Side-chain replacements in a minibinder against a Campylobacter N-acetyltransferase

The target is UDP-4-amino-4,6-dideoxy-N-acetyl-beta-L-altrosamine N-acetyltransferase from Campylobacter.

Target sequence: MKSLSSSKFSWKNDLIKYEIQKKNILFYFKNNDKIILENFINLNYIDKEKIRSYRNHLEIKKYLYHTHHISKLEHKSFIKNLKSNTKKYYFCVKYKKMILGSINFEIKNNNTIEFGFYANPFCLIFGIGRVLENIAIYYCFYIKKYEILYLEAFKENQQIINLHKKFGFKELQNDNDKIIKMELNIKEYDERN

Starting binder sequence: GIDIRFDPDDPETPITLRALSGLSEEEFLRMVNEAVERGMAQARAAGQEDFMFQFEVVLEDGDDPEAQARFEELFARELRRLREAGE

Co-folded model of the target and the binder:
Amino acid sequence: MKSLSSSKFSWKNDLIKYEIQKKNILFYFKNNDKIILENFINLNYIDKEKIRSYRNHLEIKKYLYHTHHISKLEHKSFIKNLKSNTKKYYFCVKYKKMILGSINFEIKNNNTIEFGFYANPFCLIFGIGRVLENIAIYYCFYIKKYEILYLEAFKENQQIINLHKKFGFKELQNDNDKIIKMELNIKEYDERN
Amino acid sequence: GIDIRFDPDDPETPITLRALSGLSEEEFLRMVNEAVERGMAQARAAGQEDFMFQFEVVLEDGDDPEAQARFEELFARELRRLREAGE
């Protein structure tokens, strides 16, 4: 990830290609670096347990809708159900065998994908939010070819909201006083980038 | 104790924080920040511009799951703070 966290790094200029292999997604960059999105359905036992432990971590849970402890059985059942789900896609983000975090997508309708992510709580990478955001945008607009990338965030999570605004996400009207809803349109994103 | 191993060619090797279960929150957070500073210094000495570290916490004085969980929670919180401050 040496150059991927740099402010000089650009997915537009530095990404060579992507490949889809067994529902995993591989990104190849000019500096011979590679990011792997390993589909949850392909995770080995150790990585499944690592992801579960990260998801159960208090610092991760406080910004998620469901804060209960996820048991081993619940997690296994969830992943099993993903195998047949055509609307939800969960990925473990890997770089040089290190787990950087998790990113997930849900197809909301014929032009909109919702996403969320969290970083590995035991890994320090400056700029990790930019990396995960670029993955979500590329997946939605250029791999799946959907027009709108949608998200929800707790209003108290100002750092993530500021990140989304820097990428051009715009706030939507909603009645919930704890949640902000935002979206990014590919046409506006392409004009800025 | 801090056991810092930095290998610019192998970022998978974690930096180990060895702690006694009785350490205060202040003492433990000081260890975390020292480990990050030493890791960054070692990266700079090796000519690295990017700073990417994986960490683990180990109790030196035996198995104490509650202390382990407490330190891991404090650790993750501090890493998040440092991550956000460096943004």
């Amino acid at each position: 990830m040496k150059s991927l966290s740099s402010s000089k790094f650009s997915w537009k200029n530095d990404l060579i290609k992507y490949e889809i292999q067994k529902k995993n997604i591989l990104f190849y960059f000019k500096n011979n670096d590679k990011i792997i999105l390993e589909n949850f359905i392909n995770l080995n036992y150790i990585d499944k347990e690592k992801i579960r432990s990260y998801r159960n971590h208090l610092e991760i849970k406080k910004y998620l809708y469901h804060t209960h402890h996820i048991s081993k059985l619940e997690h296994k059942s969830f992943i099993k159900n993903l195998k047949s789900n055509t609307k939800k896609y969960y990925f473990c983000v890997k770089y040089k065998k290190m787990i950087l975090g998790s990113i997930n997508f849900e197809i909301k309708n014929n032009n909109t994908i919702e996403f969320g992510f969290y970083a590995n709580p035991f890994c320090l990478i400056f700029g990790i939010g930019r990396v995960l955001e670029n993955i979500a945008i590329y997946y939605c607009f250029y791999i799946k070819k959907y027009e709108i990338l949608y998200l929800e965030a707790f209003k108290e999570n100002q750092q993530i909201i500021n990140l989304h605004k820097k990428f051009g996400f715009k706030e939507l009207q909603n009645d919930n006083d704890k949640i902000i809803k935002m979206e990014l349109n590919i046409k506006e994103y392409d004009e800025r980038n | 104790g801090i056991d810092i191993r930095f290998d610019p060619d192998d970022p998978e090797t974690p930096i180990t924080l060895r702690a006694l279960s009785g350490l205060s929150e202040e003492e433990f957070l000081r260890m975390v920040n020292e480990a990050v500073e030493r890791g960054m210094a070692q990266a700079r000495a090796a000519g690295q511009e990017d700073f990417m570290f994986q960490f683990e916490v180990v109790l030196e004085d035996g198995d104490d799951p509650e202390a382990q969980a407490r330190f891991e929670e404090l650790f993750a919180r501090e890493l998040r703070r440092l991550r956000e401050a460096g943004e």

All structures and binding effects described here are computed estimates that await experimental testing.

1. Changing binder glutamate 12 to valine makes predicted binding stronger than that of the starting design. Glu12, in the binder's second strand, lies against target Lys96 and Lys97, whereas Val12 meets target Met98. Valine favors strands and offers a nonpolar surface to methionine, which may explain the gain. Elsewhere, binder Leu82 reaches target Leu124. This candidate becomes the baseline, the design on which replacements are made and against which they are judged.

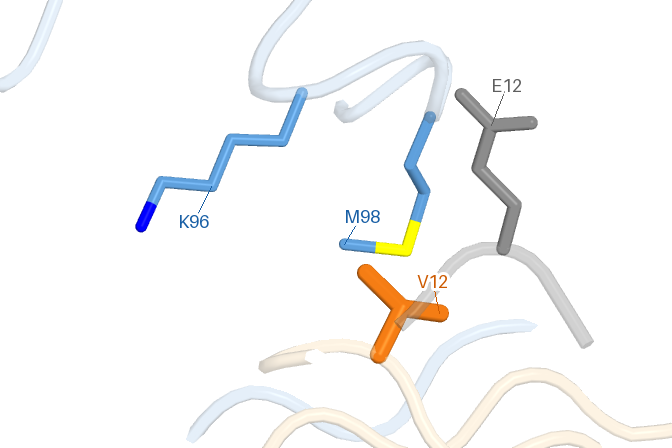
Glutamate 12 to valine near target Lys96 and Met98, with the old binder overlaid on the new pose, the old side chain gray, the new one orange and target residues blue. In every panel, a dashed line is a polar contact in that particular model; only those that persist from model to model count as bonds in the text.

2. With phenylalanine 51 to proline and glutamate 73 to tyrosine, the candidate is expected to be a much stronger binder. Loop position 51 gives up target Phe126 and only grazes target Leu124. In the second helix, Tyr73 retains contact with target Leu58 and rests against target Glu59, where Glu73 places a like charge. Relief of repulsion and a stiffer loop are both plausible causes, but their shares cannot be separated. Both replacements enter the baseline.

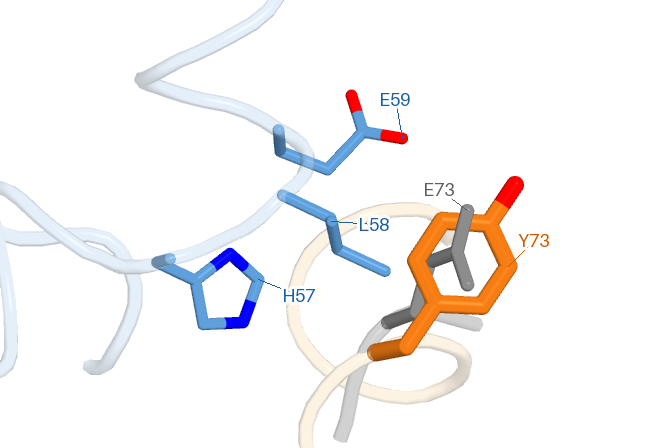
Glutamate 73 to tyrosine, with target His57, Leu58 and Glu59.

3. Predicted binding is much weaker after changing glutamate 84 to phenylalanine. In the baseline, this second-helix glutamate touches target Gln159. The candidate cannot be placed reliably on the target, so its contacts are unknown, although a nonpolar ring is probably a poor partner for the glutamine amide. Glu84 stays.

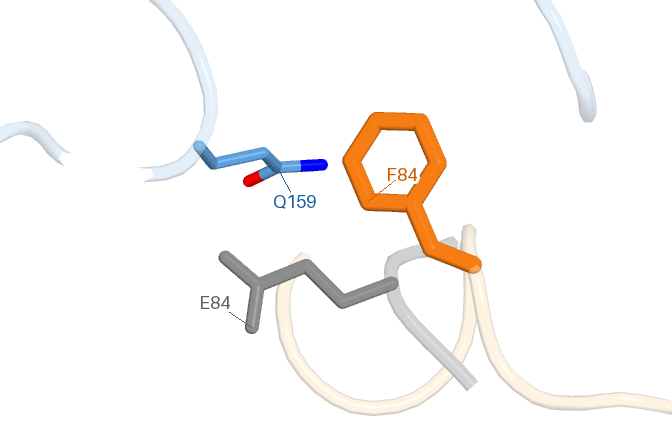
Glutamate 84 to phenylalanine beside target Gln159, with the candidate superimposed on the baseline pose.

4. The replacement of glutamate 72 to isoleucine gives weaker predicted binding and is set aside. Glu72, in the second helix, contacts target Phe122 and hydrogen bonds through its backbone to target His57. Ile72 touches both but lacks the bond, and binder Arg80 loses its hydrogen bond to target Tyr63. A side chain branched so near the backbone may shift how the helix sits.

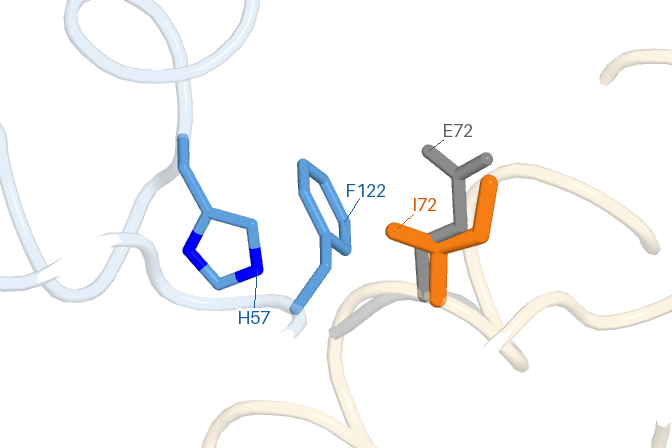
Glutamate 72 to isoleucine, with target His57 and Phe122.

5. A candidate carrying leucine 79 to phenylalanine is expected to be a stronger binder. From the second helix, Leu79 contacts Phe122, Cys123 and Leu124 in a target loop. Phe79 keeps these partners and adds target Pro121, suggesting that the broader ring covers this hydrophobic surface more fully. Binder Arg83 gains contact with target Ile128 while losing a hydrogen bond to the backbone of target Cys123. Phe79 joins the baseline.

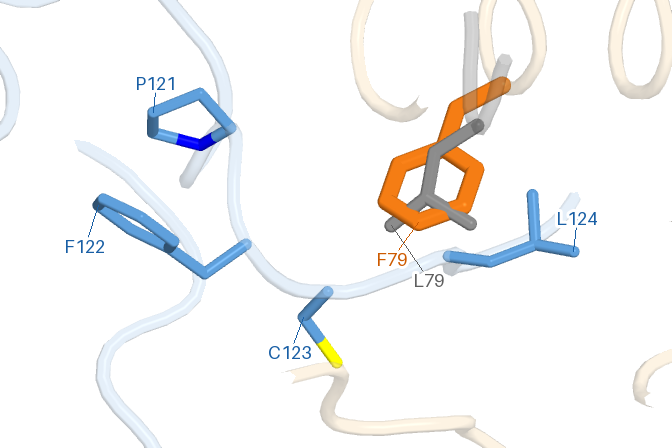
Leucine 79 to phenylalanine, with target Pro121, Phe122, Cys123 and Leu124.

6. Changing arginine 83 to methionine leaves predicted binding much weaker. Arg83 extends from the second helix along target Leu124, Ile125, Phe126 and Ile128, whereas no dependable arrangement emerges for the methionine candidate. Although those target side chains are hydrophobic, arginine's reach or its polar tip may matter beside the loop's backbone. Arg83 is retained.

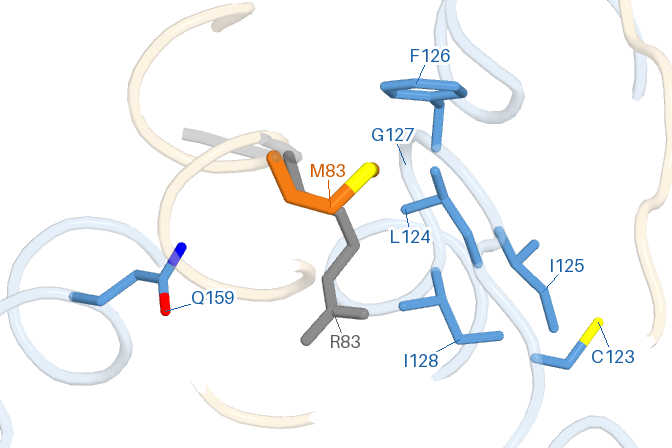
Arginine 83 to methionine, overlaid on the baseline pose, with target Cys123 through Ile128 and Gln159.

7. Combining glutamate 72 to glutamine with phenylalanine 79 to leucine makes predicted binding much weaker, and neither is kept. Gln72 preserves the backbone hydrogen bond to target His57 and the contact with target Phe122, while Leu79 loses target Pro121 and Leu124. Undoing the gain of candidate 5 probably accounts for part of the drop. Its size hints that the charge at position 72 also matters, though the contacts there do not show why.

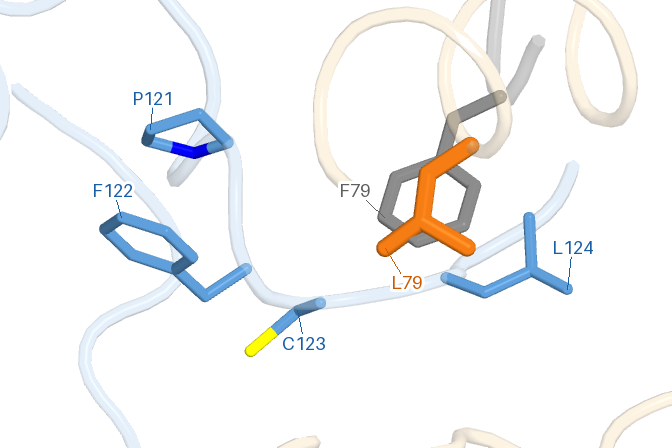
Phenylalanine 79 to leucine in candidate 7, with target Pro121 through Leu124.

8. Glutamine 54 to asparagine, paired with phenylalanine 79 to leucine, is expected to yield a weaker binder. In the third strand, the shorter Asn54 still touches target Met98 but exchanges target Phe122 for Cys123. Leu79 falls short of target Pro121. The return to leucine could explain the decline by itself, so the effect of asparagine is unresolved. The baseline stands.

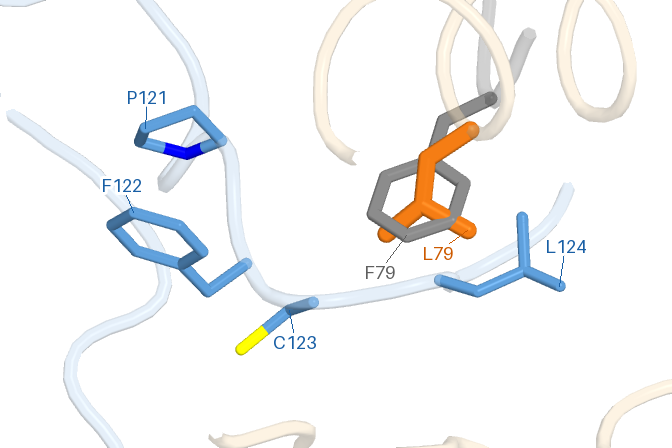
Phenylalanine 79 to leucine in candidate 8, with target Pro121 through Leu124.

9. Predicted binding is weaker with phenylalanine 55 to leucine. Either residue in this third-strand position forms a main-chain hydrogen bond with the backbone of target Phe122. However, binder Phe79 loses contact with target Pro121 and Phe122. Phe55 may therefore act indirectly, supporting the packing within the binder that positions Phe79. It remains in the baseline.

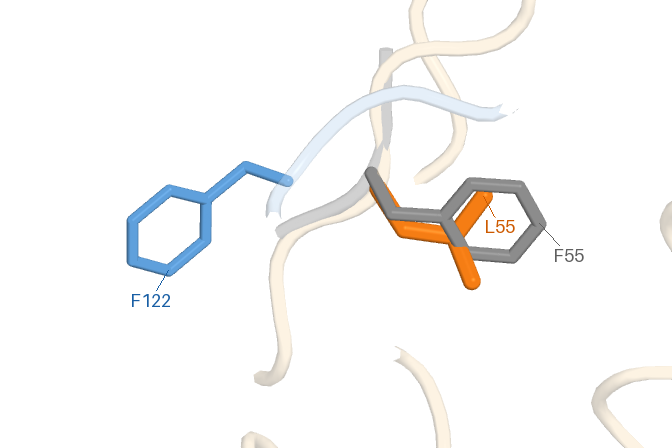
Phenylalanine 55 to leucine, with target Phe122.

10. The candidate with glutamate 72 to phenylalanine is expected to be a much weaker binder and is not carried forward. Phe72 keeps the backbone bond to target His57 and lies against both His57 and Phe122. Farther along the helix, binder Ala76 leaves target Pro121, and binder Arg80 loses its salt bridge to target Glu59. As with isoleucine, a hydrophobic group here seems to gain local contact at the expense of the rest of the helix.

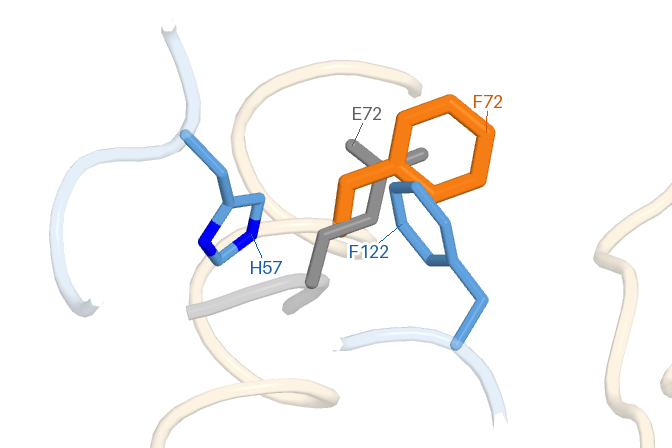
Glutamate 72 to phenylalanine, with target His57 and Phe122.

11. Together, phenylalanine 53 to glycine and glutamine 54 to isoleucine make predicted binding much weaker. In the baseline, Phe53 rests on target Leu124 and pairs with it backbone to backbone, while Gln54 touches target Met98 and Phe122. The candidate's placement is too uncertain to assign contacts. Glycine removes the ring and could loosen the third strand, but the isoleucine may contribute as well. Both are discarded.

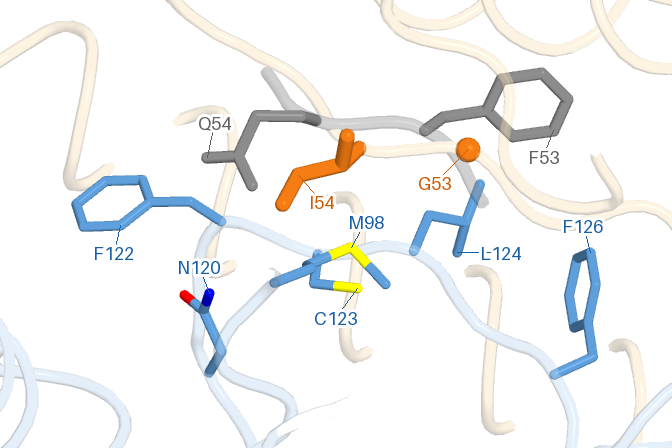
Phenylalanine 53 to glycine and glutamine 54 to isoleucine, with target residues including Met98, Phe122 and Leu124.

12. Predicted binding is essentially unchanged by glutamate 49 to serine. This loop glutamate only brushes target Lys2, and serine finds no consistent partner, as would fit a position at the margin of the interface. Binder Arg77 loses contact with target Glu59 at no evident cost. The baseline keeps Glu49.

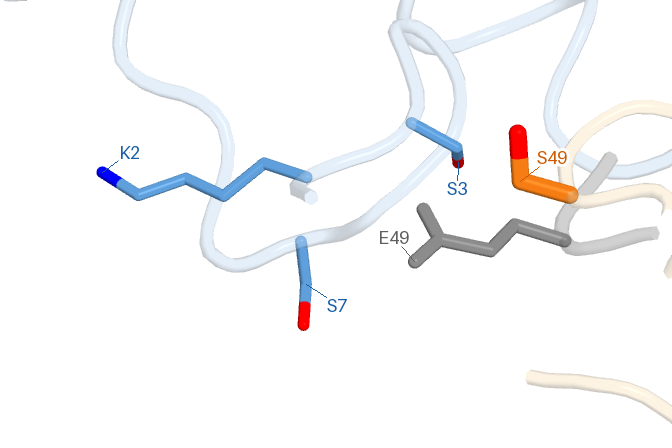
Glutamate 49 to serine, with target Lys2, Ser3 and Ser7.

13. A candidate combining phenylalanine 53 to isoleucine and phenylalanine 79 to lysine is expected to be a much weaker binder. Both baseline rings contact target Leu124, and Phe79 also covers target Pro121 through Cys123. No trustworthy complex is obtained without them. Burying a lysine charge against this nonpolar surface is probably costly, but neither replacement is tested alone, and neither is adopted.

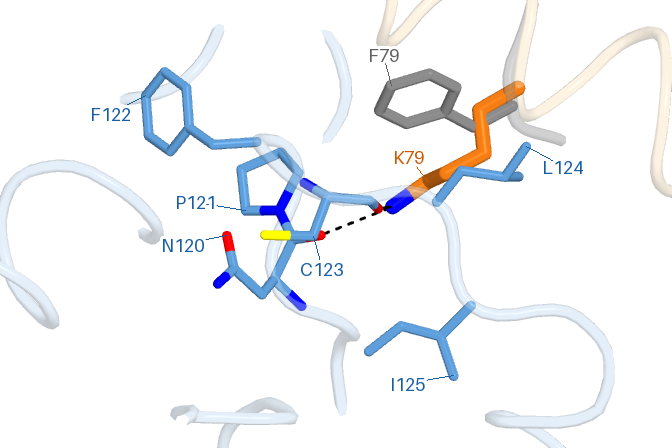
Phenylalanine 79 to lysine, with target Asn120 through Ile125.

14. With phenylalanine 79 to histidine, predicted binding is much weaker. His79 touches target Pro121, Cys123 and Leu124 and hydrogen bonds to the backbone of Cys123 and Leu124, but it loses target Phe122. The bond from binder Glu72 to target His57 also disappears. The new polar interactions apparently cannot make up for the loss of a larger, hydrophobic ring, and Phe79 stays.

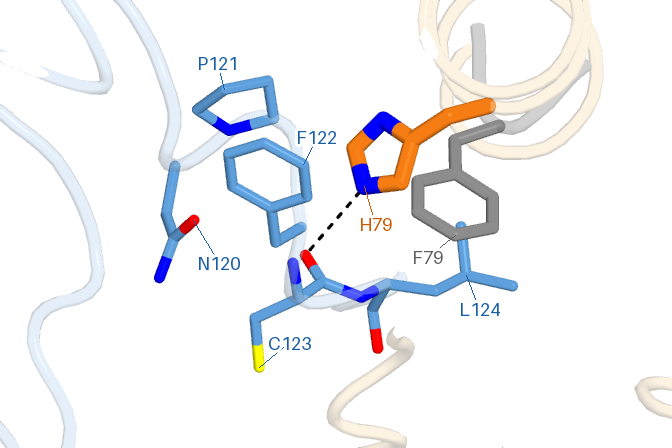
Phenylalanine 79 to histidine, with target Asn120 through Leu124.

15. Changing arginine 83 to glutamine is expected to produce a much weaker binder. Gln83 retains target Phe126 but no longer reaches target Leu124, Ile125 or Ile128, and binder Ala76 loses target Pro121. Glutamine and methionine are both shorter than arginine and uncharged, so the position may need length, positive charge or both. The baseline is unchanged.

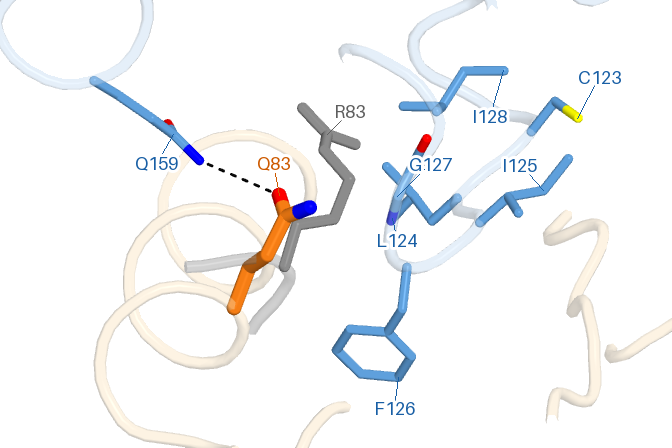
Arginine 83 to glutamine, with target Cys123 through Ile128 and Gln159.

16. Proline 51 to arginine makes predicted binding much weaker, and proline is kept. Pro51 only skims target Leu124 and Phe126, and Arg51 has similarly slight contact with Leu124, so local contacts explain little. Binder Arg80 loses hydrogen bonds to target Asn157 and Gln159. Proline may restrain the loop leading into the third strand and thereby help align the wider interface.

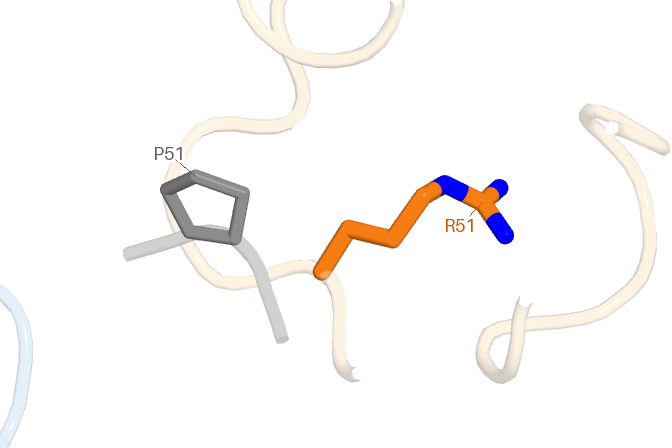
Proline 51 to arginine, with no target residue near enough to be drawn.

17. After changing glutamate 87 to glycine, predicted binding is about the same. The binder's terminal glutamate forms a salt bridge with target Arg130, whereas glycine makes no persistent contact. An ion pair at a chain end that is probably mobile and exposed to water may be worth little. Glu87 remains in the baseline.

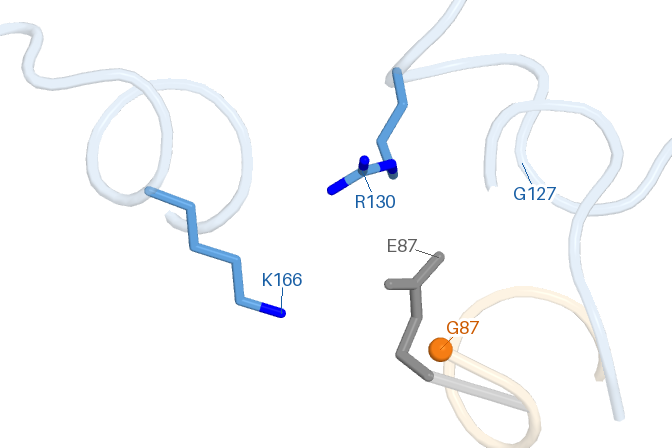
Glutamate 87 to glycine, with target Gly127, Arg130 and Lys166.

18. The candidate bearing glutamate 84 to tyrosine is expected to be a weaker binder and is not adopted. Tyr84 touches target Gln159 but lacks the hydrogen bond that Glu84 makes to it, and binder Arg80 loses its bond to target Tyr63. Alongside the phenylalanine result, this suggests that a flexible polar side chain suits the site better than an aromatic ring.

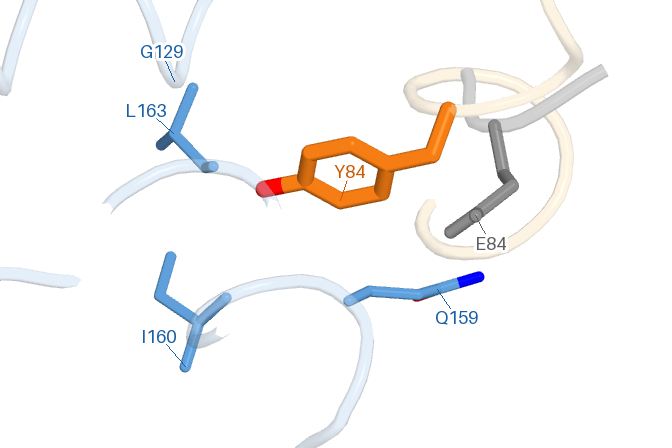
Glutamate 84 to tyrosine, with target Gly129, Gln159, Ile160 and Leu163.

The best design overall is candidate 5, which carries glutamate 12 to valine, phenylalanine 51 to proline, glutamate 73 to tyrosine and leucine 79 to phenylalanine. Its predicted binding is much stronger than that of the starting design, and its interface is modelled with confidence.

Final binder sequence: GIDIRFDPDDPVTPITLRALSGLSEEEFLRMVNEAVERGMAQARAAGQEDPMFQFEVVLEDGDDPEAQARFEYLFAREFRRLREAGE

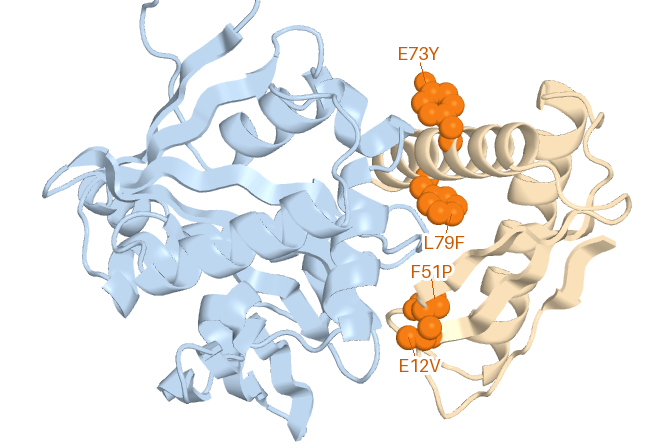
The whole final complex, with the target pale blue, the binder pale orange and side chains that differ from the start shown as orange spheres.

The predictions favor a binder that engages the target loop from Pro121 to Ile128 with both a strand and a helix. On the strand, binder Phe53 and Phe55 pair with the backbone of target Leu124 and Phe122, respectively, and phenylalanine is preferred to leucine at position 55. On the helix, position 79 is best served by a large hydrophobic ring and position 83 by the long, charged side chain of arginine.

Around this center, the predictions favor glutamate at binder positions 72 and 84, near target His57 and Gln159, along with a small nonpolar valine at 12 and proline at 51. Binder Tyr73 avoids a like charge beside target Glu59, although its benefit is seen only together with Pro51. Binder Arg80 is never varied, but several candidates with weaker predicted binding lose some of its polar links to target Glu59, Tyr63, Asn157 and Gln159. Binder positions 49 and 87 tolerate the small residues tried. The replacements to avoid, according to the predictions, are smaller or polar residues at 79, shorter neutral ones at 83, bulky hydrophobic ones at 72, aromatic rings at 84 and arginine at 51.